The target was a Rieske domain-containing protein from Myxococcota, and the sequence used may represent a single domain of it. The site comprised several strands with their neighbouring loops and short helical stretches.

Target sequence: MAPKKEVGRVSVAEVKEKGLVRLTHPPFDVLVAWSDGEVFAIEDACNHAGASLAEGWLEDDCVVCPMHAYVFELRTGKLQRPKGLCGDQRTYEAEIEGDEVVVYDTFSLVVG

The binder was an antibody Fv with this starting sequence: VH: QITLKESGPTLVKPTQTLTLTCTFSGFSVPISRLGASWIRQPPGKALEWLASIARYNIKFYNPSLKSRLTVTKDTSKNQVVLTMTNMDPVDTATYYCARLYFSYFSYWGQGTLVTVSS VL: DIQMTQSPSSLSTSVGDRVTITCRASQDINIDVAWYQQKPGKAPKLLIYDADTLQSGVASRFSGSGSGTDFTFTISSLQPEDVATYFCQQAVRLPFTFGQGTKLEIK

Backbone model:
Amino acid sequence: MAPKKEVGRVSVAEVKEKGLVRLTHPPFDVLVAWSDGEVFAIEDACNHAGASLAEGWLEDDCVVCPMHAYVFELRTGKLQRPKGLCGDQRTYEAEIEGDEVVVYDTFSLVVG
Amino acid sequence: QITLKESGPTLVKPTQTLTLTCTFSGFSVPISRLGASWIRQPPGKALEWLASIARYNIKFYNPSLKSRLTVTKDTSKNQVVLTMTNMDPVDTATYYCARLYFSYFSYWGQGTLVTVSS
Amino acid sequence: DIQMTQSPSSLSTSVGDRVTITCRASQDINIDVAWYQQKPGKAPKLLIYDADTLQSGVASRFSGSGSGTDFTFTISSLQPEDVATYFCQQAVRLPFTFGQGTKLEIK
């Protein structure tokens, strides 16, 4: 089992209220999103031009980038619109632990 | 049958605050899950986007009018409300509400003409 | 702000004719264009989004094309019920902006 590293946490109440919350994490910030009782975590910087997806809006379990309206699916990070013009957003593991959403980076293999 | 209907005053005086209400009907989900927008059309001119409110009350405003606009949802009544302060005769227009779907306006109300006379 | 410039501003043509309306964006908007129909005294109706995708329930005689800055809306065979004003909208950047419209009439 590969170790996973906690990236950060935000309150469940905040994510439910706002729908989209930016979690600061070097080198890349993480968008935490709430949809239909599920939480999602994807890279916050839009792969097209670097705008914060947390400043965008939600539609059909997708986030819409505020700069150029690029659409990413929350579950997979996949670019839905427009097709083929930038890469998919990286996804993170997000879990509800008590009254917090905890985000993990399962691809960070650097111990300590 | 999906419908949007604007309601509010048709005549306001300069400096007054305009409040318009849009009632959503016929959608399979509650307005709390839907995006909504306000768009106006001055006589003989292009449509102008004013404001939108998306899921989780995420709000966006036309920057040229942002200080004068407030958009809200009243989920108990399936309504979206626009407030526009300090009305001026140049704000005379037909005001539409619309369903925002991603970045497009998929359904529109019939519109309501608001006249601002000095 | 992204300016949308439509041409022509008005058009008069015959039933059965092919109609072409163009829209130019002041900067690259990829394919993020919608086209609306507004009949006299009625609300606008979405016909086309993403430059070329027909909205559900829209007749197949309507089509769109283009990318970048230059976009075209076409009615393949004009019908009497198509008398309306047609608008483009850029859907990529706030504030959302619209073309000034093209008034289509039948001779």

All structures here were computed rather than measured, so every effect on binding is a prediction. Binder residues carry HC for the heavy chain or LC for the light chain, and numbered residues without either tag belong to the target. Numbering runs sequentially along each chain rather than following an antibody scheme.

The starting Fv, which could not be placed reliably on the target, served as the initial working design. With HC p.Phe60Tyr/p.Ser103Gly, predicted binding weakened. These edits added a hydroxyl to a ring in CDR-H2 and removed a small side chain from CDR-H3. The variant had no trustworthy binding orientation either, so contacts could not explain the result, and the starting sequence was kept.

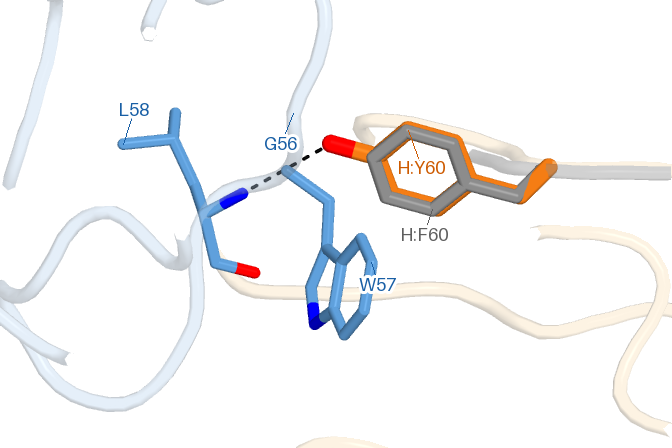
HC p.Phe60Tyr near target Gly56, Trp57 and Leu58, with the old binder laid onto the new pose, the old side chain in gray, the new one in orange and target residues in blue. Here and below, any dashes link polar atoms that lie close in one sampled model; the text counts only contacts that most of the models share.

The computed binding call for HC p.Ile58Lys was a gain. Where the isoleucine version had no dependable pose, the new CDR-H2 lysine donated a hydrogen bond to the backbone of target Ala54, in a helical stretch. Lysine carries an amino group on a long, flexible arm, which plausibly let it satisfy a backbone carbonyl as a hydrocarbon side chain could not. This variant became the working design.

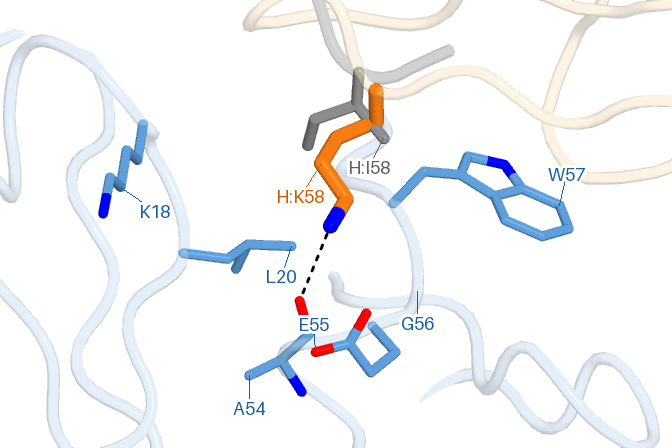
HC p.Ile58Lys with target Ala54, Glu55, Gly56 and Trp57.

The variant HC p.Tyr56Gln/LC p.Asn30Val was classified as reducing predicted affinity. HC Tyr56, in CDR-H2, had rested against target Lys18, Gly19 and Leu58 and hydrogen-bonded to the backbone of Trp34. Glutamine kept only the contacts with Lys18 and Gly19. In CDR-L1, valine lay against target Pro82 and Leu85 just as asparagine had. Although some new packing appeared elsewhere, losing the ring seemed the likelier cost, an inference the paired edits could not confirm. Neither was retained.

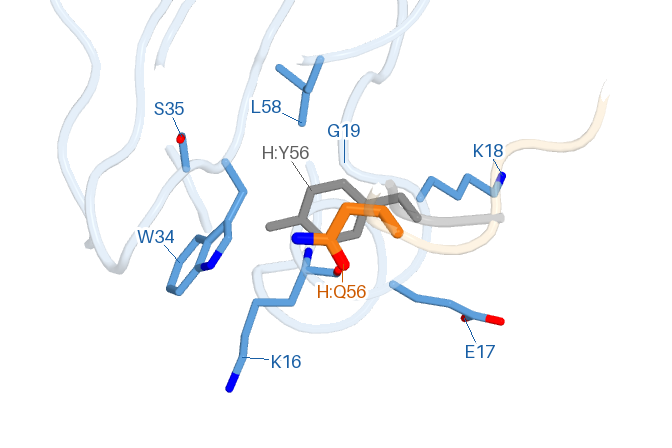
HC p.Tyr56Gln with target Lys18, Gly19, Trp34 and Leu58.

When HC p.Tyr56Gly/p.Lys58Val was made, binding was expected to be far poorer. Glycine removed the ring that had covered target Lys18, Gly19 and Leu58, while valine removed the amino group that had reached the Ala54 backbone. The Fv no longer settled into a credible pose. This suggested that CDR-H2 helped fix its orientation, though the share owed to each edit was unknown. The working design stood.

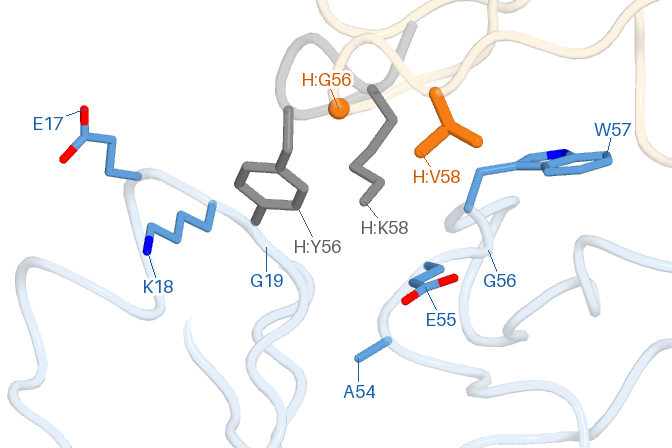
HC p.Tyr56Gly/p.Lys58Val with target Lys18, Gly19, Ala54 and Gly56.

Modelled binding went up with HC p.Gly35Ser/LC p.Asp32Phe. Neither original residue had made a lasting contact with the target. The new CDR-H1 serine only grazed Leu58 and Glu59, whereas the CDR-L1 phenylalanine settled against Tyr70, Arg81 and Pro82. An aromatic ring suits such a patch, since tyrosine, proline and arginine all offer surfaces to lie against.

The interface also shifted elsewhere. HC Arg55 and HC Lys58 gained hydrogen bonds to the backbones of target Asp60 and Gly56, respectively, while HC Arg99 lost its salt bridge to Glu59. The phenylalanine offered the more visible explanation, but neither edit was tested alone. Both entered the working design.

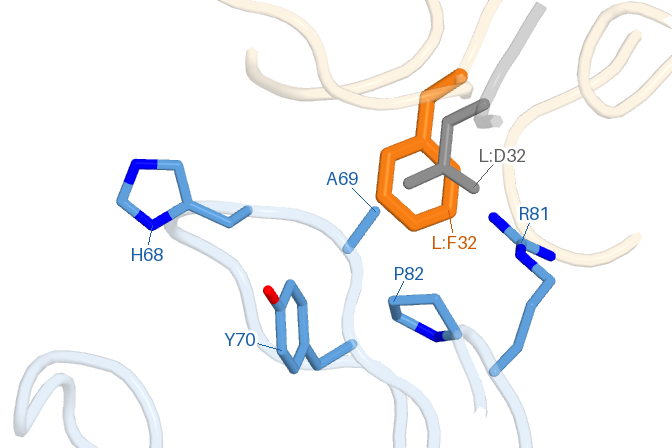
LC p.Asp32Phe with target Tyr70, Arg81 and Pro82.

With HC p.Tyr101Val, binding weakened in the prediction. This CDR-H3 tyrosine had lain across target Glu59 and Asp60 and hydrogen-bonded to the latter, but valine scarcely reached Glu59. The salt bridge from HC Arg99 to Glu59 returned without making up the difference. This acidic edge apparently favored a long side chain with a polar tip, and the tyrosine stayed.

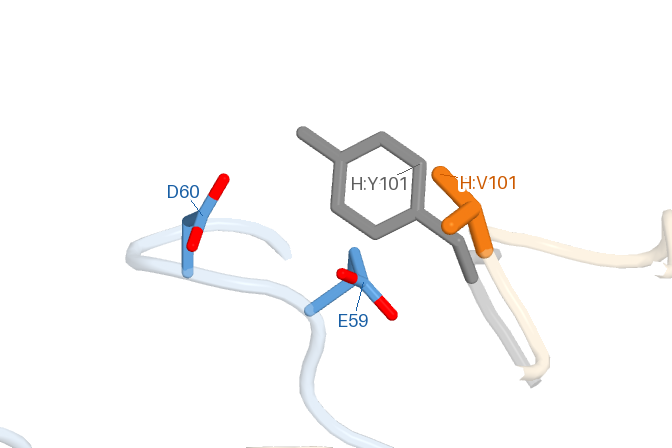
HC p.Tyr101Val with target Glu59 and Asp60.

The predicted binding call for HC p.Ser103Lys/LC p.Val92Lys was essentially no change. In CDR-H3, lysine traded the serine's hydrogen bond to target Arg81 for packing on Ala69 and a hydrogen bond to its backbone. In CDR-L3, lysine preserved the valine's contact with His68 and its backbone-to-backbone bond with Ala69, a type of bond that needs no particular side chain. Elsewhere, HC Phe102 gained contact with Cys62 and LC Phe32 lost contact with Arg81. The exchanges may have cancelled out, and the working design was left as it was.

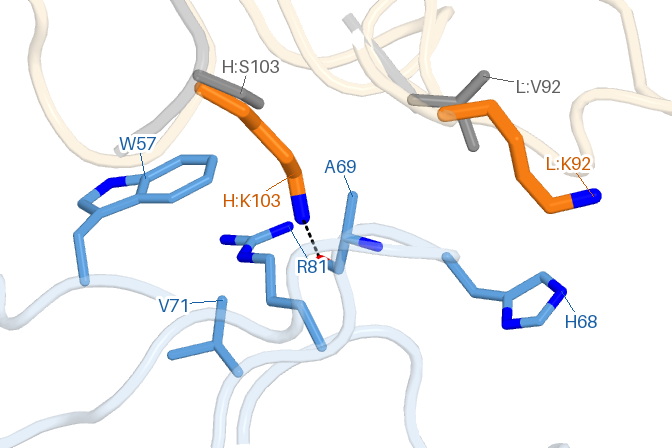
HC p.Ser103Lys/LC p.Val92Lys with target His68, Ala69 and Arg81.

The variant HC p.Lys58Gln/p.Tyr101Phe was predicted to be strongly affinity-reducing. HC Lys58 had bonded to the backbones of target Ala54 and Gly56 and leaned on Glu55, whereas the shorter, neutral glutamine merely skimmed the area. Phenylalanine still covered Glu59 but, lacking the hydroxyl, lost both the bond and the packing with Asp60. HC Arg55 also let go of target Ser35 and Leu58. Modest-looking edits had thus removed polar anchors from separate loops, which probably explained the large drop. Both were discarded.

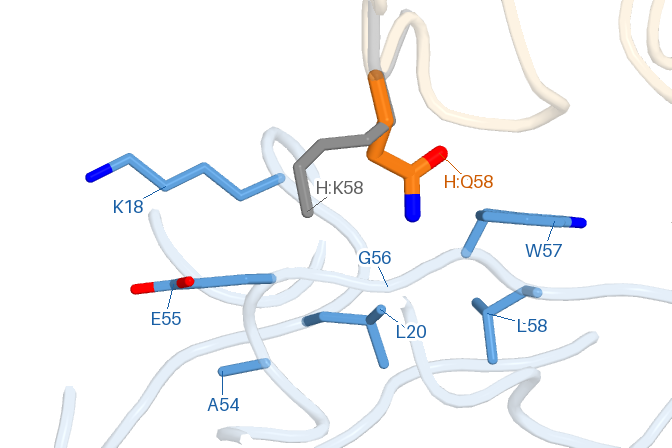
HC p.Lys58Gln with target Ala54, Glu55, Gly56 and Trp57.

Once HC p.Ser103Thr/p.Tyr104Trp was made, binding was expected to be better. Threonine kept the serine's hydrogen bond to target Arg81 and, with its extra methyl group, also met Trp57. Next door in CDR-H3, tryptophan packed against Arg81, which tyrosine had only brushed. The pair appeared to add buried surface without giving up a polar contact, although the individual contributions were not separated. Both were carried into the working design.

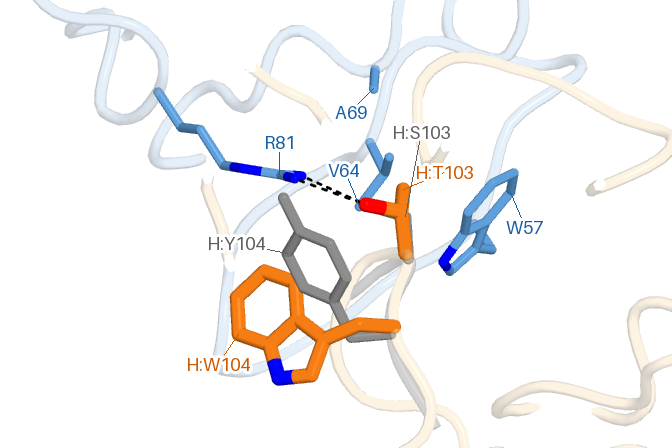
HC p.Ser103Thr/p.Tyr104Trp with target Trp57, Val64, Ala69 and Arg81.

Computed binding went down with HC p.Arg55Lys/p.Tyr56Thr. HC Arg55, in CDR-H2, had formed a hydrogen bond to target Ser35 and a salt bridge to Asp36 while resting on Leu58. Lysine kept only the Leu58 contact, so an equal charge did not reproduce arginine's reach and geometry. Threonine preserved much of the tyrosine's packing but lost Trp34. Nearby, HC Lys58 exchanged its backbone bonds for a salt bridge with Glu55, and HC Ala54 came away from Trp57. The cost seemed to be spread across the loop, and the variant was dropped.

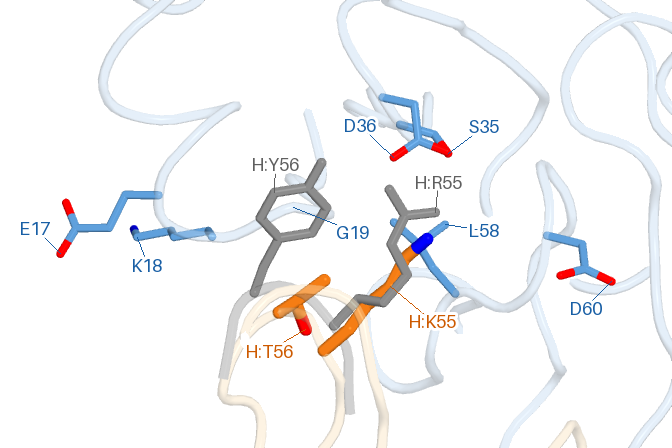
HC p.Arg55Lys/p.Tyr56Thr with target Lys18, Gly19, Ser35, Asp36 and Leu58.

With HC p.Arg55Leu/LC p.Val92Leu, modelled binding weakened. The heavy-chain leucine could not replace arginine's polar links to target Ser35 and Asp36, and it hardly met Leu58. The light-chain leucine made the same contacts with His68 and Ala69 as valine. Losing the arginine was therefore the more probable cause, though it was not isolated. Neither edit was adopted.

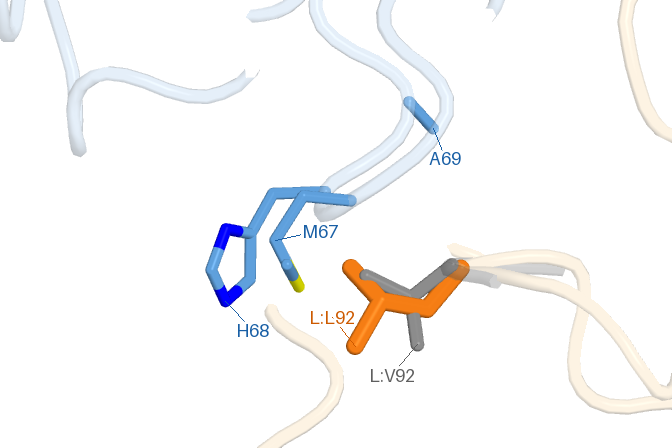
LC p.Val92Leu with target Met67, His68 and Ala69.

The computed binding call for HC p.Phe102Tyr was little or no change. Both residues made backbone hydrogen bonds with target Trp57 and Glu59, and both rings sat against Glu59, Val64 and Val71. Tyrosine added a hydrogen bond to Asp60 with no evident benefit, perhaps because the new bond only repaid the cost of displacing water. The working design kept phenylalanine at this CDR-H3 position.

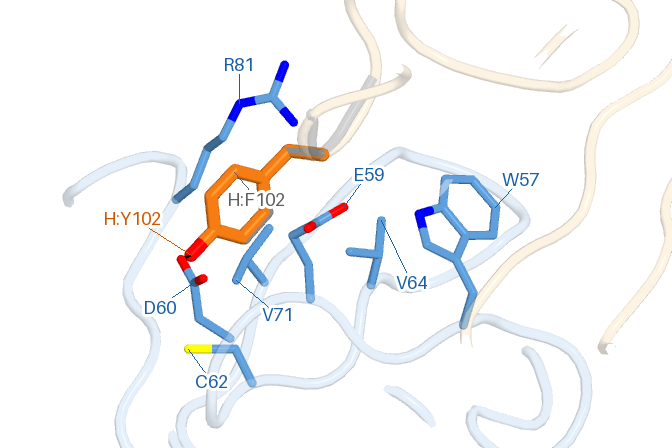
HC p.Phe102Tyr with target Trp57, Glu59, Asp60, Val64 and Val71.

The variant HC p.Tyr56Ile/LC p.Ile31Arg was classed as lowering predicted affinity. The heavy-chain isoleucine touched target Glu17, Lys18 and Gly19 but gave up the tyrosine's contacts with Trp34 and Leu58. In CDR-L1, arginine found no stable partner where isoleucine had lightly touched Pro82. Hydrophobicity alone seemed unable to replace the span of the tyrosine ring, although the unpaired arginine may also have contributed. The working design was unchanged.

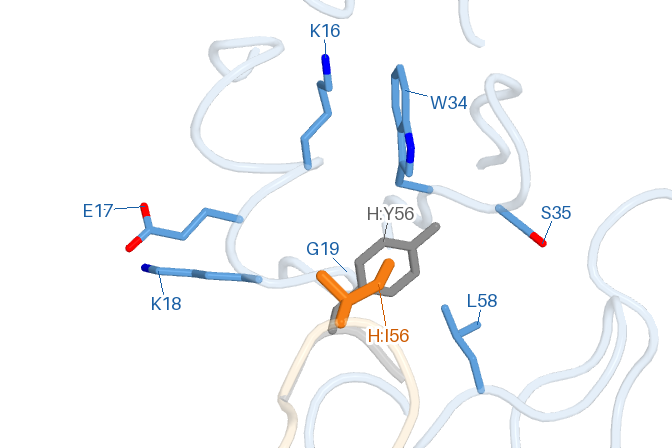
HC p.Tyr56Ile with target Glu17, Lys18, Gly19, Trp34 and Leu58.

When HC p.Thr103Tyr/LC p.Val92Phe was made, binding was expected to be poorer. Tyrosine kept the hydrogen bond to target Arg81 and packed against Val64, Ala69 and Arg81, but it gave up the threonine's contact with Trp57. Phenylalanine stayed on His68 yet lost the backbone bond to Ala69. Despite new heavy-chain hydrogen bonds elsewhere, LC Phe96 parted from Trp57 and LC Asp50 no longer packed against Arg81. The added bulk may have nudged the light chain out of position, and both edits were set aside.

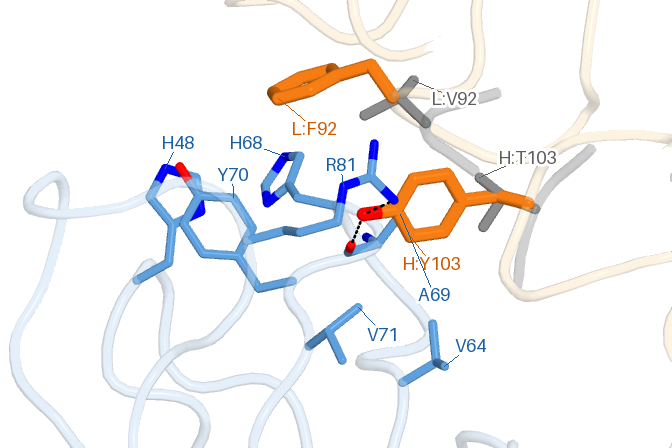
HC p.Thr103Tyr/LC p.Val92Phe with target Val64, His68, Ala69 and Arg81.

Predicted binding fell with LC p.Asp50Gln. The CDR-L2 aspartate had pressed against target Arg81 and formed a salt bridge with it, whereas neutral glutamine made only glancing contact. HC Thr103 also lost its hydrogen bond to Arg81, and HC Trp104 and LC Phe32 lost their packing against it. The aspartate probably held this flexible arginine where its other partners could reach it, and it remained in the working design.

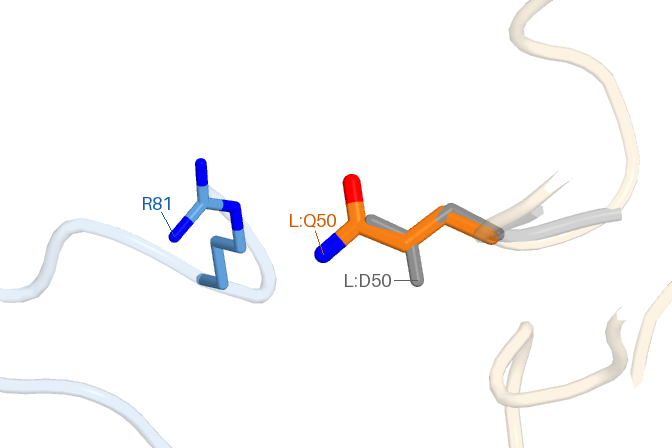
LC p.Asp50Gln with target Arg81.

With HC p.Ser35Arg, computed binding weakened sharply. The serine had only skirted target Trp57, Leu58 and Glu59, while arginine packed against Trp57 and formed a salt bridge with Glu59. However, HC Ala54 and LC Phe96 both lost their own contacts with Trp57. The long side chain may have crowded a tight space, though the contacts alone did not account for so large a loss. The serine was kept.

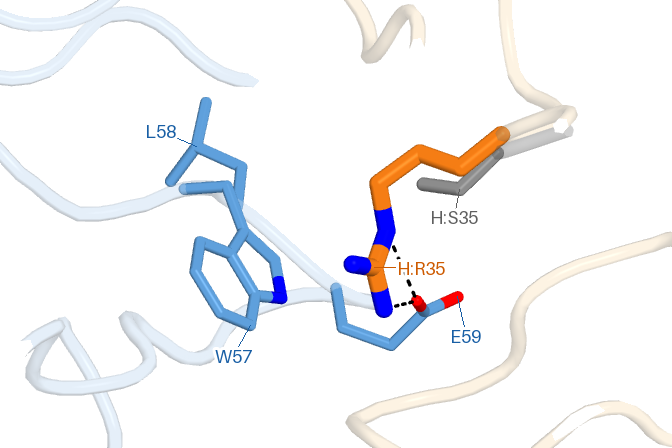
HC p.Ser35Arg with target Trp57, Leu58 and Glu59.

The modelled binding call for LC p.Asn30Asp/p.Asp50Asn was a loss. At LC position 30, old and new residues alike made only faint contact with target Tyr70, Pro82 and Leu85. At LC position 50, asparagine lost the salt bridge and close packing with Arg81 despite being nearly the same shape as aspartate. Together with the glutamine variant, this pointed to negative charge as the important feature there. Neither edit was carried forward.

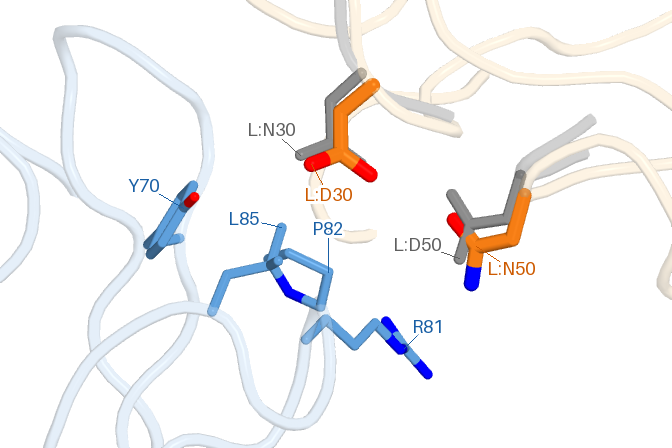
LC p.Asn30Asp/p.Asp50Asn with target Tyr70, Arg81, Pro82 and Leu85.

The best design overall was the working design carrying HC p.Gly35Ser/p.Ile58Lys/p.Ser103Thr/p.Tyr104Trp and LC p.Asp32Phe. Its predicted binding was far better than that of the start, and its interface was modelled with confidence.

Final sequence: VH: QITLKESGPTLVKPTQTLTLTCTFSGFSVPISRLSASWIRQPPGKALEWLASIARYNKKFYNPSLKSRLTVTKDTSKNQVVLTMTNMDPVDTATYYCARLYFTWFSYWGQGTLVTVSS VL: DIQMTQSPSSLSTSVGDRVTITCRASQDINIFVAWYQQKPGKAPKLLIYDADTLQSGVASRFSGSGSGTDFTFTISSLQPEDVATYFCQQAVRLPFTFGQGTKLEIK

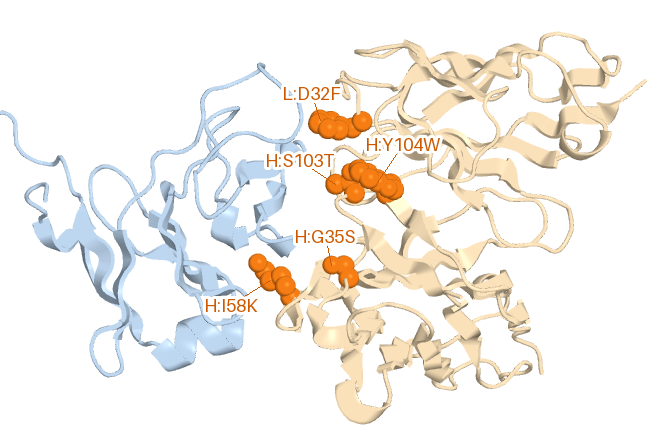
The whole final complex, with the target in pale blue, the binder in pale orange and the side chains that differ from the start as orange spheres.

In CDR-H2, the predictions favored lysine at HC 58 to reach the backbones of target Ala54 and Gly56. They also favored arginine at HC 55 for target Ser35 and Asp36, and tyrosine at HC 56 to span Lys18, Gly19, Trp34 and Leu58, although those preferences rested on paired edits. In CDR-H3, they favored tyrosine at HC 101 against Glu59 and Asp60, and accepted either phenylalanine or tyrosine at HC 102 over Val64 and Val71.

Target Arg81 was best served by aspartate at LC 50, accompanied by a small hydroxyl-bearing residue at HC 103 and aromatic rings at HC 104 and LC 32. Target Trp57 was enclosed by HC Ala54, HC Phe60, HC Thr103 and LC Phe96, with a small residue preferred nearby at HC 35. The predictions argued against neutralizing LC 50, shortening the CDR-H2 anchors, placing arginine at HC 35, or putting large rings at HC 103 and LC 92 together. Above all, they favored additions that left the packing around Trp57 and the salt bridge to Arg81 intact.